# Comparing minibinder variants against a PTS EIIA protein

The target was a PTS EIIA type-1 domain-containing protein from Enterococcaceae.

Target sequence: MFKFGKKMVISAPVSGKLKKLEMVQDDVFSEKMLGEGFAIEPTEEAIYAPCPEGQIVSVFPTKHAISLLAKDGKEILIHIGLDTVELKGKGFDILVSAGDFVTKETLLAKVNFSELAKCGKITDVIVVYTNLEANHKLKIAENIIVTAKESIGKI

Starting minibinder: MSKEEREKEREKKKELLKEILEEAMKKGNFSIGDKLNFVEMWHQFPGIPLETFENLLEKVKKR

Modelled complex:
């Protein structure tokens, strides 16, 4: 019996409360206009890659988003907070550059979520997979507390 | 323009944005950055005319 196609393990990019993408207070994400994904309401500042292995494709100039290509070919967008492009990098300490190889152990960023909240921003850390096939389903836990780097599902 | 008219126009722009993103994903020749920039155009700039989104959709379809 040929038992398995390999699915990629999803690891929590940040410690916090894991929730469904549908629960994000932004239509673009909650209606999955950029793809399937999940969100975490963070309790810690450290952001890690949500995949076992990958390569950073870009760090957005405003530092609120990082894109990466996972080893299995999945395109991943990490979007930090809502409407945080308006902060023009304030509160973000990005520790990686385009071209860097990363693992789930790699610290990508440190984010001052207290500062984001003081600026009136929702702090959800959002992960979307932007090149999934139309019928690809994400299996992930929801409404639980997770620790960064912890396995939280498969894609 | 009334509040109701602005909300209706915003919803029309959102529906165009959905189509733009669907086409961009189907084509496979748009970066994650391009797609996010389309979203930010709608999200951050409510004064952008509806026609701009219509033209963007046609541009994305042709690319």

All structures and binding effects here were predicted from computer models, not measured.

## 1. K14M/L36F/H43E

The mutant K14M/L36F/H43E scored far below its parent, the starting design. In the parent, binder Lys14 formed salt bridges with target Asp27 and Glu31, binder Leu36 nestled against target Phe60, Leu77 and His79, and binder His43 hydrogen-bonded to target Asp26 and Asp83. The mutant could not be placed reliably. Lost salt bridges, crowding and an acid facing two aspartates were all plausible causes.

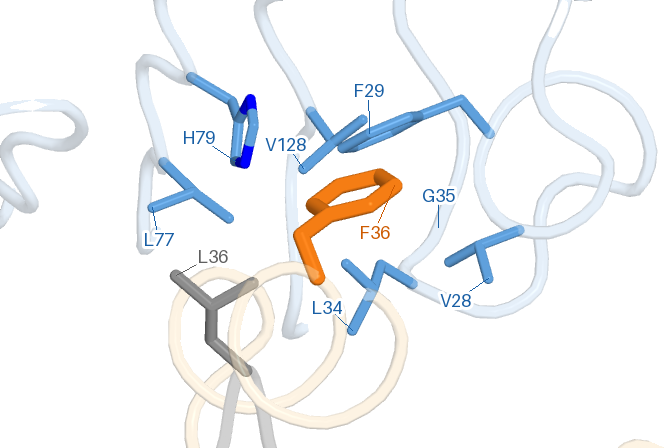
L36F laid onto the parent's pose, with the old side chain gray, the new one orange, and target residues including Leu77 and His79 blue. The close-ups each come from a single predicted structure, whose polar contacts are dashed; the discussion ignores those that don't recur across predictions.

## 2. K18Q/L21W/Q44R

With K18Q/L21W/Q44R, computed binding went down sharply. On the binder's first helix, Lys18 had paired with target Glu31, and Leu21 had rested against target Met33 and Leu34. Binder Gln44 had only grazed the target. No dependable complex emerged, perhaps because glutamine lacked the charge or tryptophan needed too much room.

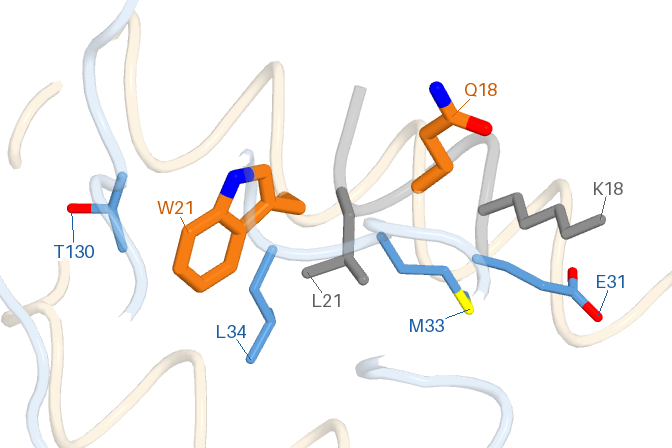
L21W and K18Q beside target Glu31, Met33 and Leu34.

## 3. E40P

E40P was predicted to be severely damaging. Glu40, on the binder's second helix, had only brushed target His64, His79 and Val85, yet the mutant had no convincing binding mode. Proline cannot donate a backbone hydrogen bond, so it probably disrupted the helix.

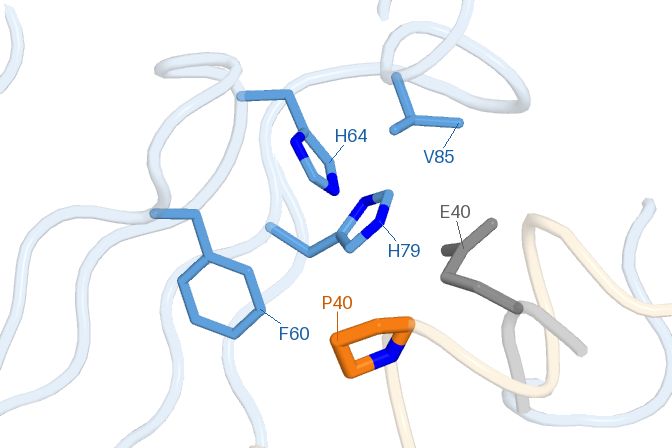
E40P near target His64, His79 and Val85.

## 4. E40Y

E40Y scored about level with the parent and was not kept. Unlike glutamate, the tyrosine leaned against target His64 and hydrogen-bonded to it. Meanwhile, binder His43 lost its hydrogen bond to target Asp26, which may have cancelled the gain.

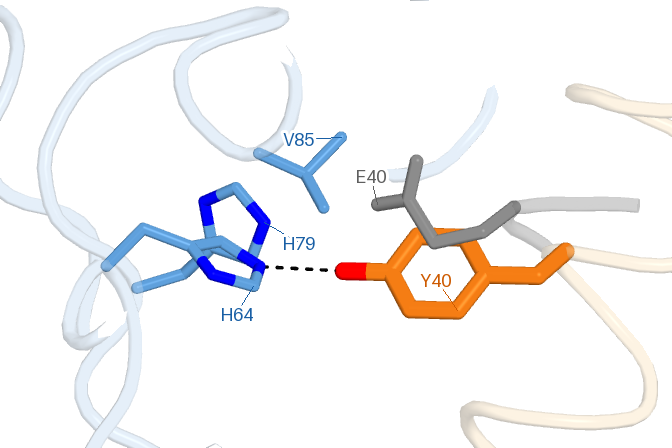
E40Y with target His64, His79 and Val85.

## 5. I32H

The I32H mutant underperformed badly in silico. Ile32, on the binder's second helix, had lain across the target's strands at Ser67, Glu75 and Leu77. With histidine, the binder's placement became uncertain, suggesting that a flat, polar ring was a poor substitute for a branched hydrocarbon.

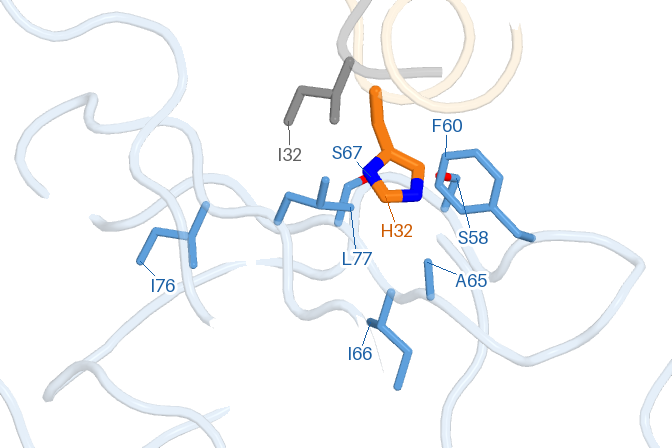
I32H laid onto the parent's pose, near target Phe60, Ser67 and Leu77.

## 6. L17V

L17V sent computed binding far down. Leu17, on the binder's first helix, had touched Met33 in a target loop, and the mutant gave no trustworthy complex. Valine is shorter and less suited to helices, so it may have compromised both reach and local structure.

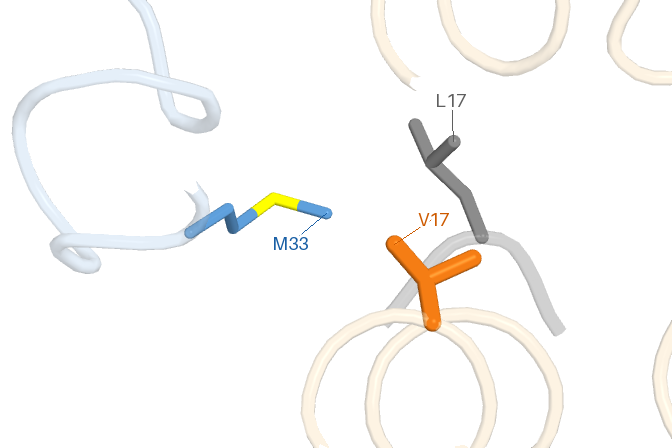
L17V next to target Met33.

## 7. L17F

L17F was predicted to be tolerated, with essentially no change, and the parent stayed. Phenylalanine kept the contact with target Met33 and added target Val28. Elsewhere, binder Trp42 lost target Val28 while binder Met25 gained target Thr130. Taken with L17V, this suggested that position 17 needed hydrophobic reach, and that leucine supplied enough.

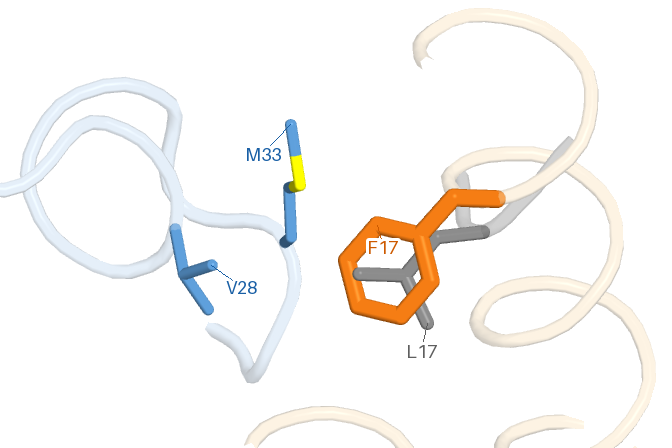
L17F beside target Val28 and Met33.

## 8. K14Y/K18H/L36W

K14Y/K18H/L36W scored far below the parent. It removed both binder lysines that had paired with the target's Asp27 and Glu31 patch, and put a bulky ring where binder Leu36 had met target Phe60, Leu77 and His79. Without a reliable model of the complex, lost charge and crowding both remained possible explanations.

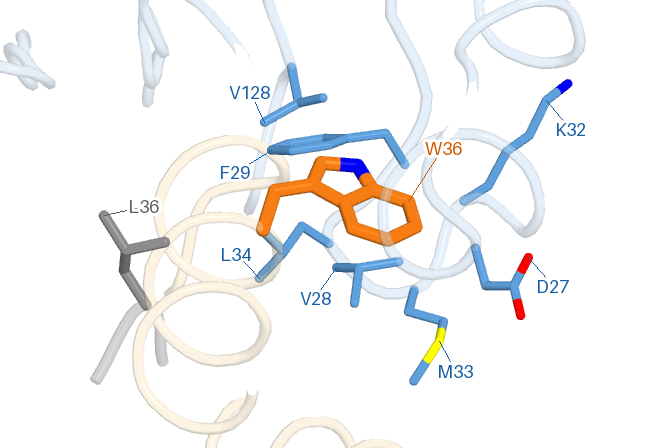
L36W laid onto the parent's pose, with target Val28, Phe29, Met33 and Leu34.

## 9. K18Y/I32Q

Computed binding fell steeply for K18Y/I32Q. Tyrosine could not reproduce the salt bridge from binder Lys18 to target Glu31, and glutamine brought a polar group where binder Ile32 had contacted target Leu77. Either change could have explained why no credible binding mode appeared.

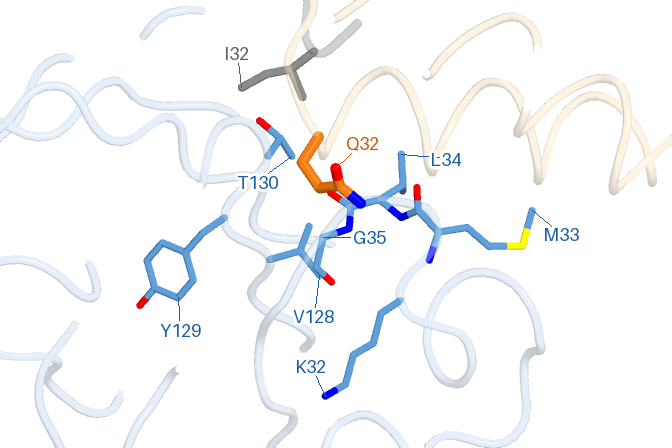
I32Q laid onto the parent's pose, with target Met33, Leu34 and Thr130.

## 10. K18R

K18R outperformed the parent by a wide margin in silico and became the new parent. Like lysine, arginine formed a salt bridge with target Glu31 and lay against target Met33, so the contacts alone did not explain the gain. Its broader charged group may have made the same interactions with better geometry.

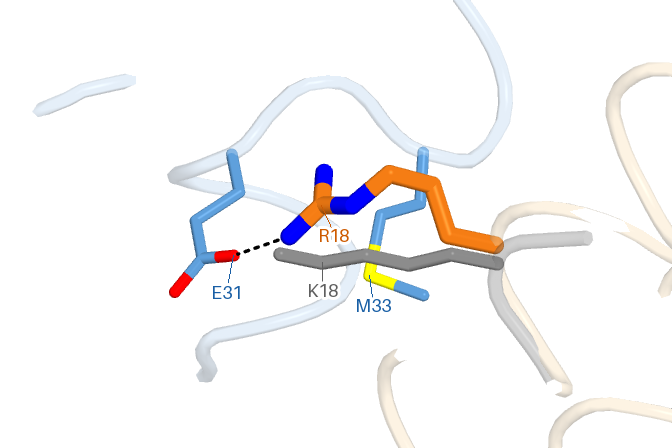
K18R with target Glu31 and Met33.

## 11. M25F/I32F

M25F/I32F was predicted to be highly damaging to the K18R parent. Binder position 25 still touched target Leu34, but binder Phe32 contacted target Thr130 in place of Ser67, Glu75 and Leu77. Binder Lys35 also lost its hydrogen bond to the backbone of target Thr130. Leaving the strands plausibly outweighed a new salt bridge from binder Arg10 to target Asp27, though neither change was tested alone.

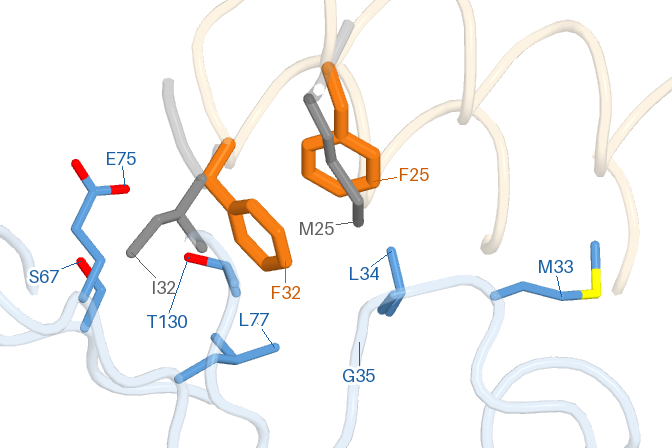
I32F and M25F among target Leu34, Ser67, Glu75, Leu77 and Thr130.

## 12. G33E/H43K

G33E/H43K scored above the parent, and both changes were carried forward. Binder Gly33 had hardly reached target Phe60, whereas glutamate lay against it and hydrogen-bonded to target Ser58 and Ser67. In this parent, binder His43 had hydrogen-bonded to target Asp26 and touched target Val28. Lysine instead formed salt bridges with target Asp26 and Asp83, a natural match for these acidic loop residues. Either change, or both, could have supplied the benefit.

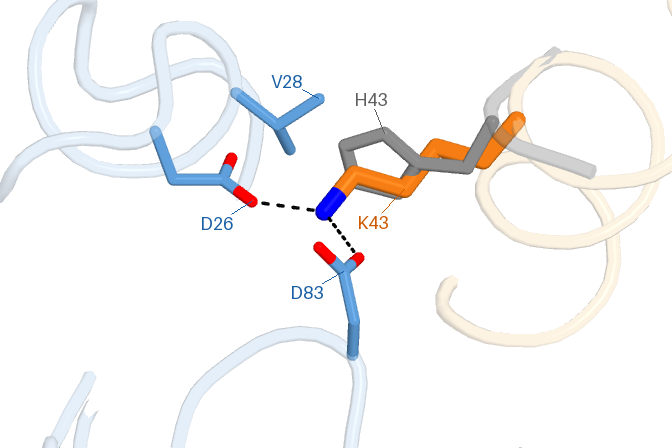
H43K near target Asp26, Val28 and Asp83.

## 13. K35L

With K35L, computed binding dropped far below that of the new parent. Binder Lys35 had made a salt bridge with target Glu75 and a hydrogen bond to the backbone of target Thr130. Leucine traded both for contact with target Leu34, and binder Glu33 lost its hydrogen bond to target Ser67. In this setting, the added packing apparently did not repay the polar losses.

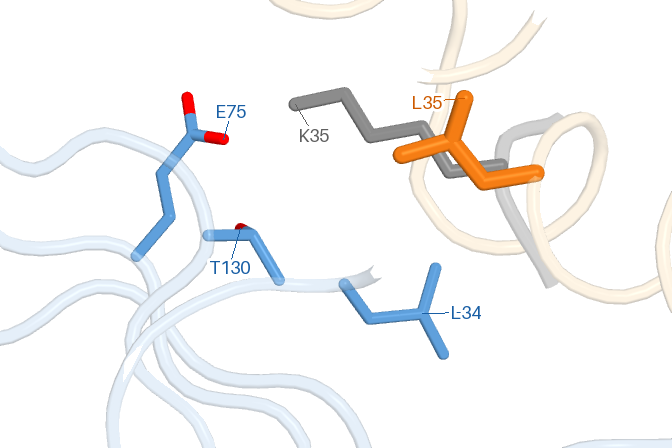
K35L beside target Leu34, Glu75 and Thr130.

## 14. D34E/K35L/E40Y

D34E/K35L/E40Y was predicted to be advantageous and became the parent. Binder position 34 made no lasting target contact before or after. Binder Leu35 again gave up lysine's polar interactions, this time resting on target Thr130, which binder Met25 and Ile32 also reached. Where binder Glu40 had touched only target Val85, tyrosine fitted against target Phe60, His64 and Val85 and hydrogen-bonded to His64 and His79.

Alone, E40Y had been neutral in an earlier parent and K35L very damaging in this one. The changes therefore seemed to depend on their surroundings, and none could take sole credit.

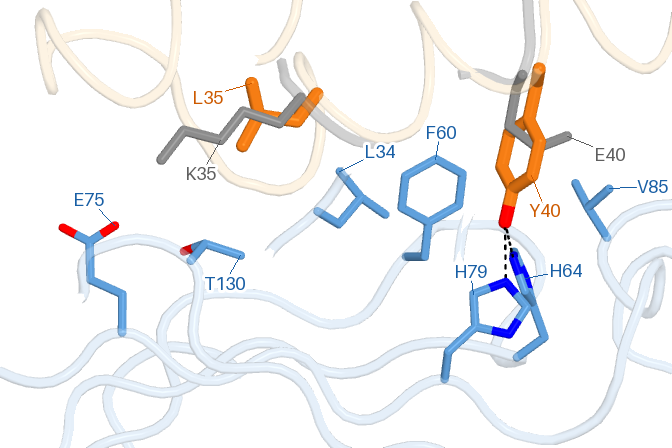
E40Y and K35L with target Phe60, His64, His79, Val85 and Thr130.

## 15. L35H/L36F

L35H/L36F heavily underperformed the parent in silico. Binder Leu35 had contacted target Thr130, and binder Leu36 had sat against target Phe60, Leu77 and His79. The mutant's position on the target was unresolved. Every mutant with an aromatic residue at binder position 36 had fared poorly, hinting at limited space, although each carried other changes too.

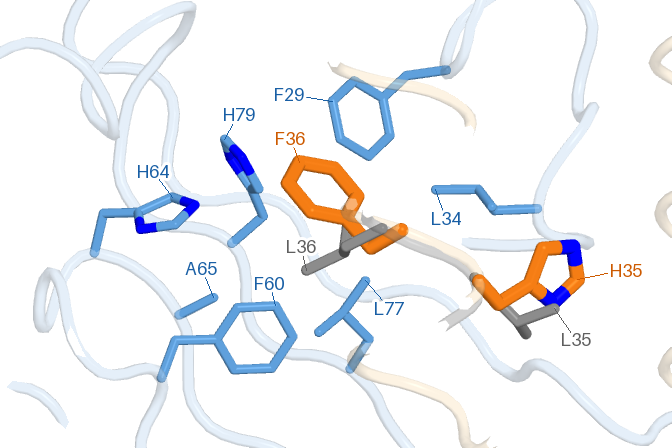
L36F and L35H near target Leu34, Phe60, Leu77 and His79.

## 16. K14R/L21I

K14R/L21I scored far below the parent. Binder Arg14 preserved lysine's salt bridges to target Asp27 and Glu31, while binder Ile21 kept leucine's contact with target Leu34 but lost Met33. That pointed toward side-chain shape at position 21, without excluding a cost from arginine.

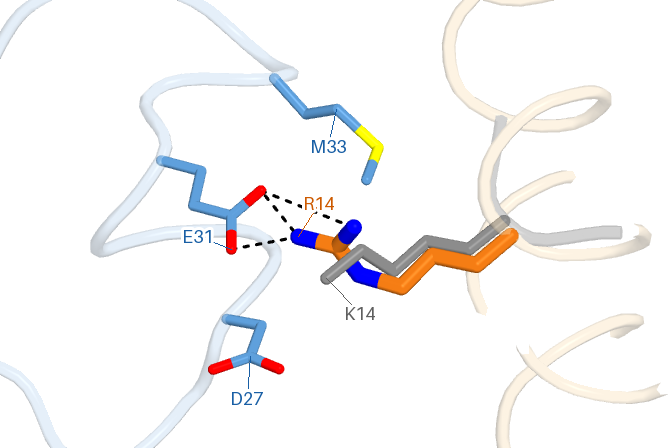
K14R with target Asp27, Glu31 and Met33.

## 17. L21K/L35S/Y40M

Computed binding went down greatly with L21K/L35S/Y40M, and no reliable complex was obtained. Binder Lys21 put a charge where leucine had met target Met33 and Leu34. Serine offered less surface to target Thr130, and methionine could not replace tyrosine's hydrogen bonds to target His64 and His79. All three may have contributed.

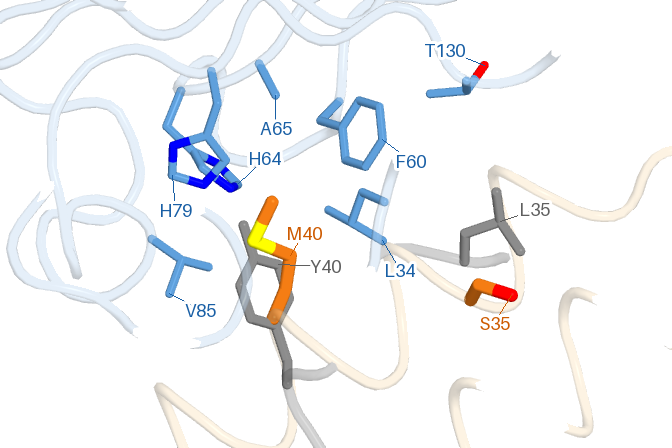
Y40M and L35S beside target Phe60, His64, His79 and Thr130.

## What the predictions favored

The best design was mutant 14, which carried K18R/G33E/D34E/K35L/E40Y/H43K and scored far above the start.

Final sequence: MSKEEREKEREKKKELLREILEEAMKKGNFSIEELLNFVYMWKQFPGIPLETFENLLEKVKKR

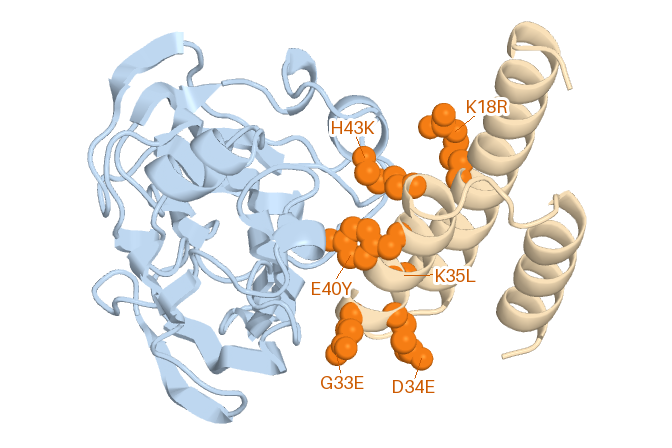
The final complex, with the target pale blue, the binder pale orange and side chains that differ from the start as orange spheres.

On the binder's first helix, the predictions favored positive charges beside a hydrophobic strip. Binder Lys14 paired with target Asp27 and Glu31, and arginine was preferred to lysine at position 18. Binder Leu17, Leu21 and Met25 covered the target's Met33 and Leu34 loop, with phenylalanine also tolerated at 17.

On the second helix, they favored aliphatic Ile32 and Leu36 against the target's strands. Binder Val39 and Trp42, never varied, covered target Val28. Around this core, binder Lys43 bridged target Asp26 and Asp83, binder Glu33 lay against target Phe60, binder Tyr40 engaged target His64 and His79, and binder Leu35 met target Thr130. Those four were favored as parts of combinations, and Leu35 was costly when introduced alone.

The predictions argued against proline at binder position 40, valine at 17 and histidine at 32. Combined changes also cautioned, less directly, against replacing Leu21, putting other polar or aromatic residues at 32, enlarging Leu36, or removing the positive charges that faced the target's acidic patches.